Client: The target is a CdiI immunity protein domain-containing protein from Streptomyces, possibly just one domain of it. Where does my nanobody sit on it?

Target: MAENVQADPRFRNFFRAYLDLERGYENTGHLRRTLWSFRESYVALIRSGFEQIMSDGDFGIAEYERLTDIEFPDRETLHAYLRDMYDYLFGDAPEQPMPPG

Starting nanobody: QVQLQESGGGLVQAGGSLRLSCAASGNISIIREMGWYRQAPGKEREFVAGITRIFAYYADSVKGRFTISRDNAKNTVYLQMNSLKPEDTAVYYCAARPFGSTAPYWGQGTQVTVSS

Here is the predicted structure of the unmutated complex.
Amino acid sequence: MAENVQADPRFRNFFRAYLDLERGYENTGHLRRTLWSFRESYVALIRSGFEQIMSDGDFGIAEYERLTDIEFPDRETLHAYLRDMYDYLFGDAPEQPMPPG
Amino acid sequence: QVQLQESGGGLVQAGGSLRLSCAASGNISIIREMGWYRQAPGKEREFVAGITRIFAYYADSVKGRFTISRDNAKNTVYLQMNSLKPEDTAVYYCAARPFGSTAPYWGQGTQVTVSS
């Protein structure tokens, strides 16, 4: 069953807790470690949610601003950031990406 | 600098298939995402497909027909284009994006022409 993970409160709260206006511009370098300290089921939920929104042609800057209070200049810039964040959290990218500005 | 060399374009009848390749060379360690864009005459360049080291994604117009893949040992990405339609006719450009940047490197393009 394909779940609508991007609507799941746990997924949305990840952005509010770690990637919002207060936190998203802080490059602490710890978010990957923090995420992987949670239960595997939570980590899998977050991974699945990122994959869903990165593939969603309708996920755009207005929805991201509602989650985080961060304004991106356009959809392409937002999705490049999300793909880099995915590479950081779940791949082997060495540094956390920063939002514009 | 990063250099991109596309190959595999050509003329094909509708319903046919082509496979594009894009080999990257130069300072490739900074490249974590590659992909394909296309531009038909009189139209804006549009996204086709992209791939990071761990994730592939597609424009809606090509989902189910095109597959992007990557050979990390060769620093090469491929675009397998099946069930081609005349509307797929365009110059196809390889793009490579450094992590944290919105300014990709571009190839010179390869022509794909799909005849009725």

Consultant: On a mostly helical site that includes the target's Met54, Arg83, Asp84, Tyr86, Asp87 and Phe90, plus a loop carrying Asp92. All structures and outcomes here are computed predictions, with nothing measured in a lab. Numbering runs sequentially along each chain, without an antibody scheme.

Client: What happens with tyrosine 57 to aspartate and phenylalanine 99 to serine in the nanobody?

Consultant: The predicted effect is strongly negative, with no reliable placement on the target. Originally, Tyr57 in CDR2 lies against the target's Arg83 and hydrogen-bonds to it, while Phe99 in CDR3 rests on target Asp84, Ala93, Glu95 and Pro97. Losing either ring could be responsible.

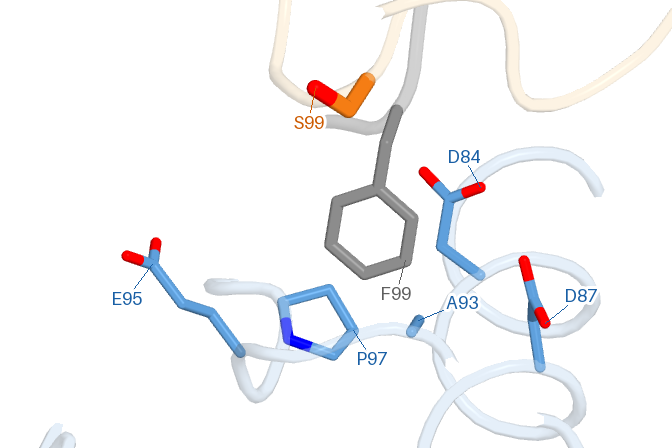
Phenylalanine 99 to serine, overlaid on the earlier pose near target Asp84, Ala93 and Pro97, with the old side chain gray, the new one orange and target residues blue. These views use one predicted model apiece and draw its polar contacts as dashes; the discussion ignores those that don't recur across predictions.

Client: And glutamate 33 to aspartate with phenylalanine 99 to arginine?

Consultant: That variant ranks far lower than the start, and its pose is uncertain. Glu33 in CDR1 forms a salt bridge with the target's Arg83. Aspartate keeps the charge with less reach, which may matter here, but the binder's Phe99 is replaced too.

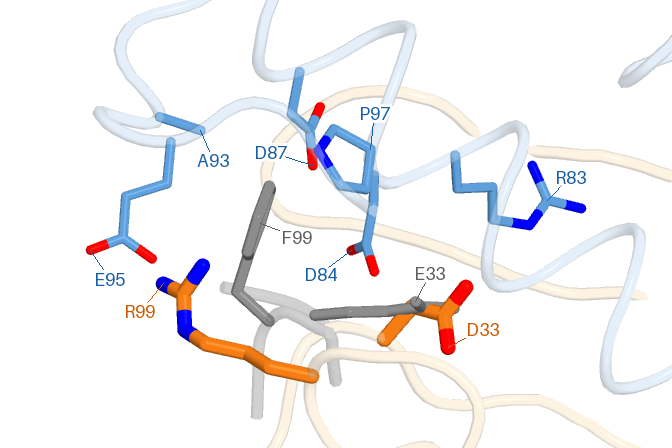
Phenylalanine 99 to arginine and glutamate 33 to aspartate, with target Arg83, Asp84 and Ala93.

Client: How about isoleucine 28 to threonine with glutamate 33 to aspartate?

Consultant: Predicted affinity is far lower, again without a dependable pose. Ile28 in CDR1 has no lasting target contact, so suspicion falls on the shortened partner for target Arg83, though an effect on loop shape is also possible.

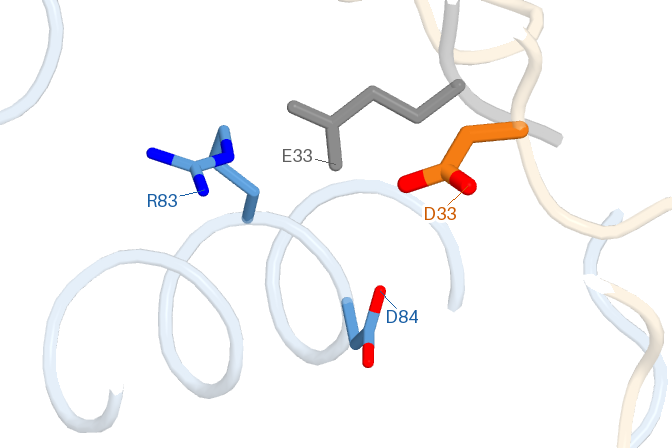
Glutamate 33 to aspartate, with target Arg83 and Asp84.

Client: What about arginine 32 to leucine and phenylalanine 99 to proline?

Consultant: Together they are predicted to weaken binding. Arg32 in CDR1 forms salt bridges with target Asp87 and Asp92, whereas leucine only grazes Asp84 and Asp87. Proline keeps none of the phenylalanine's contacts. The binder's Gly100 also loses its backbone hydrogen bond to target Asp84, and its Thr102 leaves target Thr77, suggesting a disturbed CDR3.

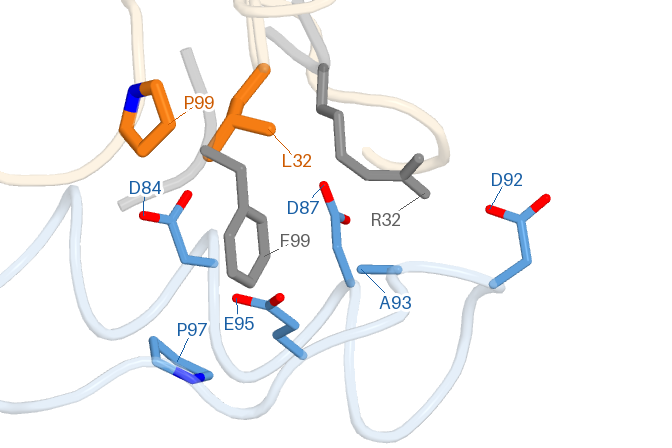
Arginine 32 to leucine and phenylalanine 99 to proline, with target Asp84, Asp87, Asp92 and Ala93.

Client: And arginine 32 to tyrosine with serine 101 to glycine?

Consultant: This ranks far lower, and no convincing complex emerges. Tyrosine puts a bulky, neutral ring where arginine pairs with target acids. Ser101 in CDR3 only brushes target Asp84, making tyrosine the likelier cause, though the edits aren't separated.

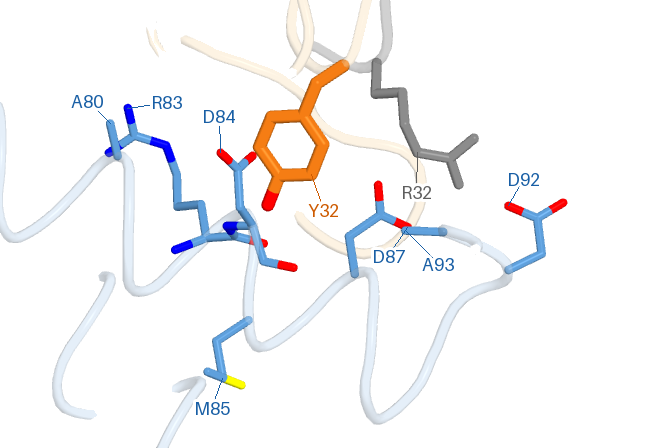
Arginine 32 to tyrosine, overlaid on the earlier pose near target Asp84, Asp87 and Asp92.

Client: What comes of arginine 32 to glycine with phenylalanine 99 to arginine?

Consultant: The predicted effect is positive, so this becomes the best design so far and both edits carry forward. Gly32 gives up the salt bridges and just skims target Asp87, while Arg99 lies against target Asp84. Arg53 in CDR2 now nestles against its salt-bridge partner, target Asp92. Glycine may relieve crowding while arginine suits the acidic surface, but neither can take sole credit.

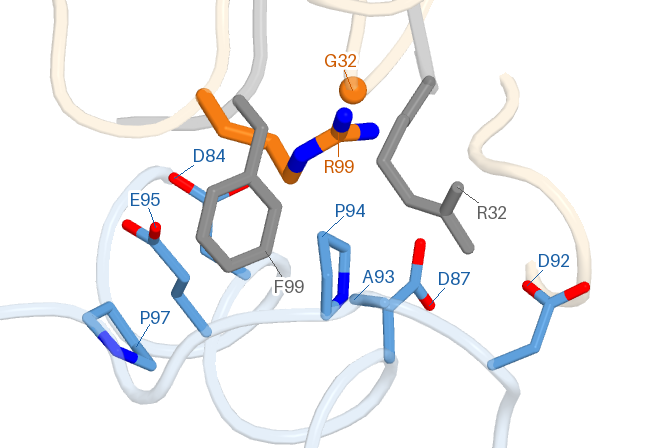
Phenylalanine 99 to arginine and arginine 32 to glycine, with target Asp84, Asp87 and Asp92.

Client: From there, what about glutamate 33 to aspartate and tyrosine 57 to serine?

Consultant: Predicted affinity is much lower than for the best design so far. Asp33 still makes the salt bridge to target Arg83, but Ser57 offers neither the tyrosine's packing nor its hydrogen bond. That arginine seems to need more than a matching charge.

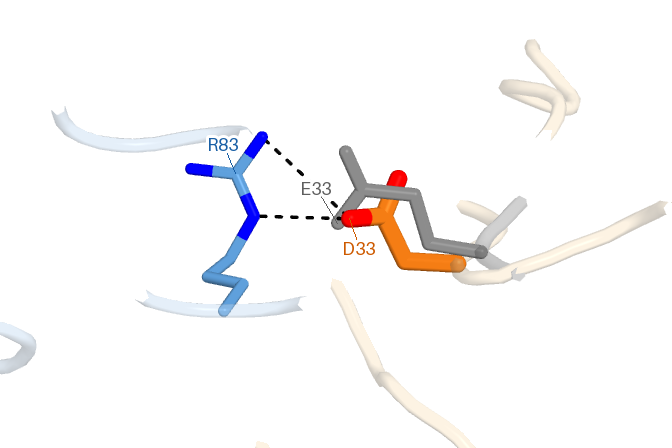
Glutamate 33 to aspartate, with target Arg83.

Client: And isoleucine 30 to serine with glycine 32 to arginine?

Consultant: The variant ranks lower. Binder position 30 has no stable contact either way. Arg32 regains its bridges to target Asp87 and Asp92, yet the binder's Arg53 stops packing against Asp92. Perhaps the arginines compete for that patch; extra salt bridges don't guarantee a better design.

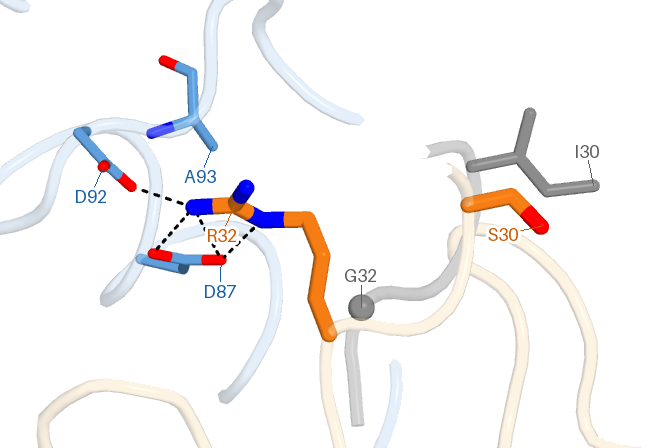
Glycine 32 to arginine and isoleucine 30 to serine, with target Asp87, Asp92 and Ala93.

Client: How do glutamate 33 to leucine and isoleucine 54 to valine fare?

Consultant: They are predicted to weaken binding greatly, leaving the pose unresolved. Leucine cannot form the salt bridge to target Arg83. Ile54 in CDR2 sits against target Tyr86, Asp87 and Phe90, which the smaller valine may cover less well.

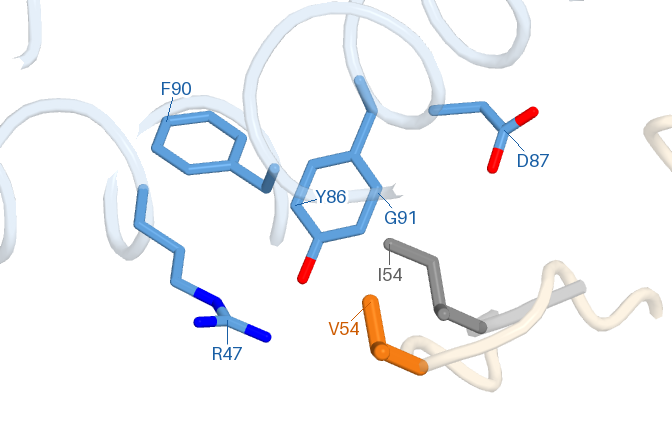
Isoleucine 54 to valine, with target Tyr86, Asp87 and Phe90.

Client: What does proline 104 to lysine do?

Consultant: Predicted affinity is higher, and the edit joins the best design so far. This CDR3 proline has no consistent target contact, whereas lysine reaches the target's Glu76 and forms a salt bridge. The gain belongs to this edit, probably because it adds a charge pair without displacing other contacts.

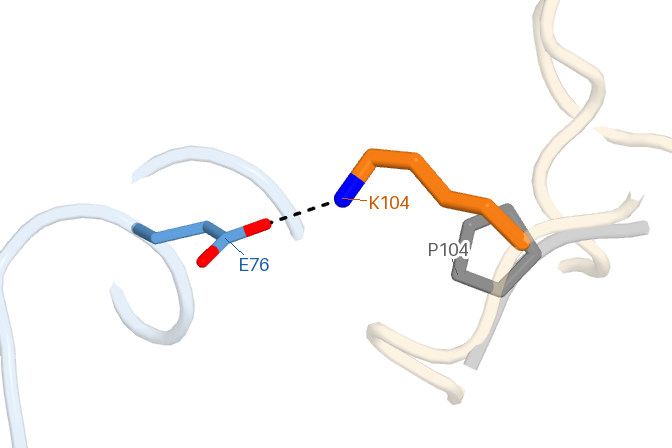
Proline 104 to lysine, with target Glu76.

Client: And glutamate 33 to aspartate with alanine 56 to proline?

Consultant: This pair is predicted to strengthen binding, and both edits are kept. Asp33 retains the packing and salt bridge with target Arg83. Neither residue at binder position 56 holds a target contact, but other binder residues adjust: Arg53 packs against target Asp87 as Ile54 leaves it, and framework Lys63 hydrogen-bonds to the backbone of target Ser55.

Proline may steady CDR2 in a useful shape. Since Asp33 also appears in variants that rank far lower, its value seems to depend on the surrounding sequence.

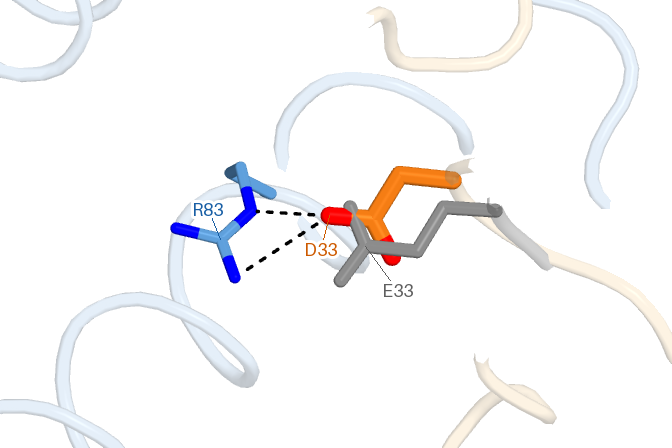
Glutamate 33 to aspartate, beside target Arg83.

Client: What about phenylalanine 55 to glutamate?

Consultant: It ranks far below the best design so far. Phe55 in CDR2 rests on target Glu51, Met54 and Tyr86. Glutamate touches the same residues, but brings negative charge close to Glu51 and onto a largely hydrophobic patch, both probably costly. The binder's Lys63 also loses its hydrogen bond.

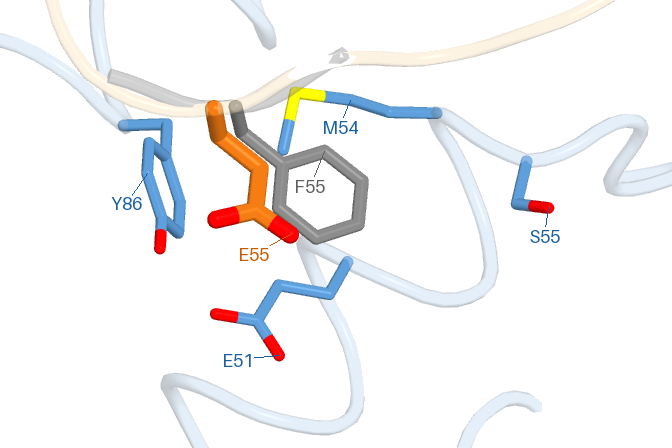
Phenylalanine 55 to glutamate, with target Glu51, Met54, Ser55 and Tyr86.

Client: And arginine 99 to glutamate?

Consultant: The predicted effect is sharply negative, and the nanobody can't be placed with confidence. Arg99 lies against the target's Asp84, so reversing its charge plausibly turns attraction into repulsion.

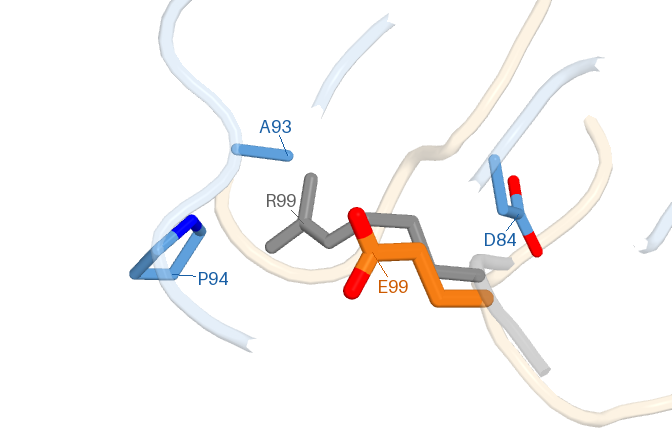
Arginine 99 to glutamate, overlaid on the earlier pose near target Asp84, Ala93 and Pro94.

Client: How about isoleucine 28 to threonine with arginine 97 to tyrosine?

Consultant: Predicted affinity is far lower, with no trustworthy pose. Arg97 in CDR3 rests on target Ala80, hydrogen-bonds to its backbone and forms a salt bridge with target Asp84. Those contacts apparently outweigh the like charge of nearby target Arg83. Still, the binder's Thr28 is never seen alone and may contribute.

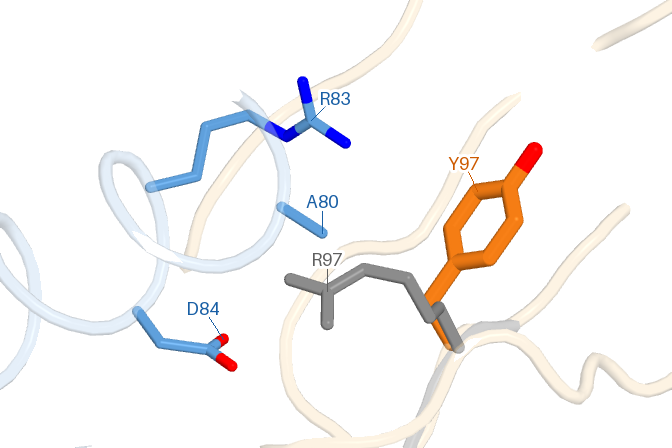
Arginine 97 to tyrosine, overlaid on the earlier pose near target Ala80, Arg83 and Asp84.

Client: What does serine 101 to glycine do?

Consultant: The predicted effect is about neutral, so serine stays. Either residue only brushes the target's Ala80, leaving little to lose. This adds to the suspicion about the binder's Tyr32 in the earlier pairing, although the background differs.

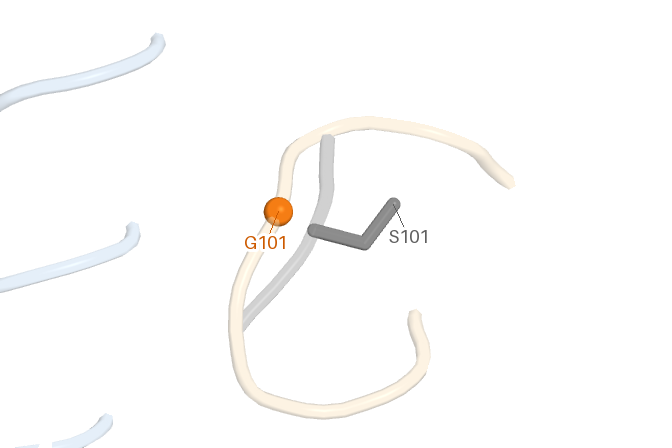
Serine 101 to glycine, with no target residue near enough to draw.

Client: And aspartate 33 to tyrosine with arginine 53 to histidine?

Consultant: That variant ranks much lower and finds no settled position. Tyrosine removes the charge that pairs with target Arg83. The binder's Arg53 bridges to target Asp92 and meets Asp87 through packing and a backbone hydrogen bond; histidine, shorter and mostly neutral, is unlikely to replace it fully. Either loss could dominate.

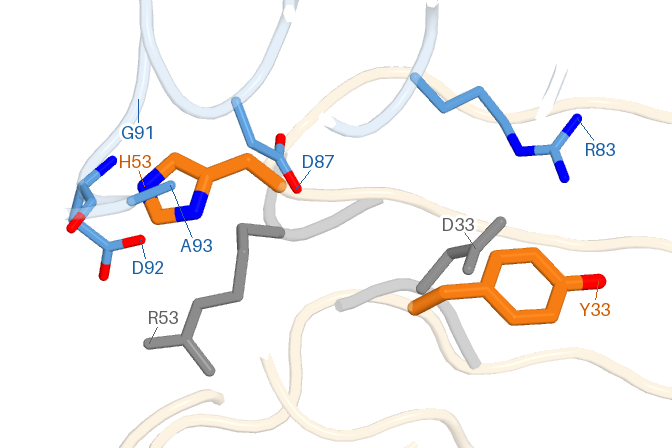
Aspartate 33 to tyrosine and arginine 53 to histidine, overlaid on the earlier pose near target Arg83, Asp87 and Asp92.

Client: What about threonine 52 to arginine?

Consultant: It is predicted to weaken binding substantially. Thr52 in CDR2 fits against target Arg83 and hydrogen-bonds to target Asp87. Arginine gains salt bridges to the target's Asp84 and Asp87, but sits near the positive Arg83, and the pose shifts. The binder's Arg53 trades its bridge to Asp92 for one to Asp87, while its Tyr37 gains a hydrogen bond to target Glu76. The new contacts apparently don't make up for the disturbed fit.

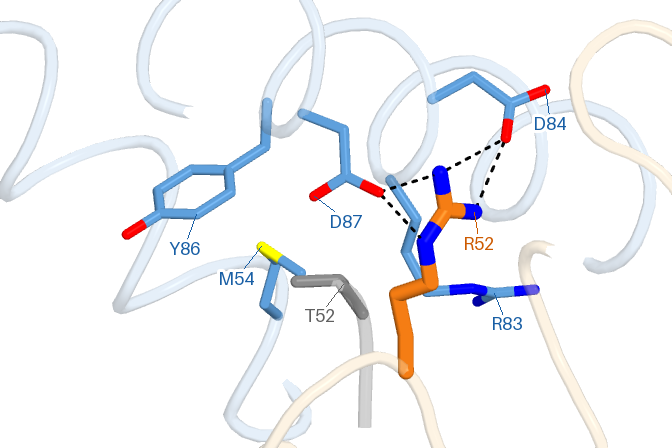
Threonine 52 to arginine, with target Met54, Arg83, Asp84 and Asp87.

Client: Which design is best overall?

Consultant: The one carrying arginine 32 to glycine, glutamate 33 to aspartate, alanine 56 to proline, phenylalanine 99 to arginine and proline 104 to lysine. It ranks far higher than the start and its interface is confidently predicted, though whether it really binds is unknown.

Final nanobody: QVQLQESGGGLVQAGGSLRLSCAASGNISIIGDMGWYRQAPGKEREFVAGITRIFPYYADSVKGRFTISRDNAKNTVYLQMNSLKPEDTAVYYCAARPRGSTAKYWGQGTQVTVSS

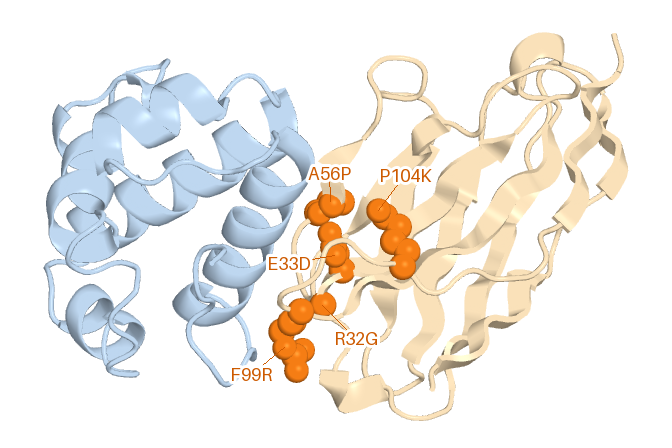
The whole final complex, with the target pale blue, the binder pale orange and side chains that differ from the start as orange spheres.

Client: So what does this target want from a binder?

Consultant: The predictions favor surrounding the target's Arg83 with an acid at binder position 33, a compact threonine at 52 and a tyrosine at 57. They favor hydrophobic side chains at binder positions 54 and 55, covering target Met54, Tyr86 and Phe90. The target's acids suit well-placed positive charges: binder Arg53 for Asp92, Arg97 and Arg99 for Asp84, and Lys104 for Glu76. The binder's Gly32 and Pro56 are favored too, though only as parts of paired edits.

Single edits argue most clearly against glutamate at binder position 55 or 99 and arginine at 52. Paired edits also caution against bulk at 32, an uncharged residue at 33, and losing Arg53, Tyr57 or Arg97. Added charge looks most useful where it reaches a free partner and leaves the existing fit intact.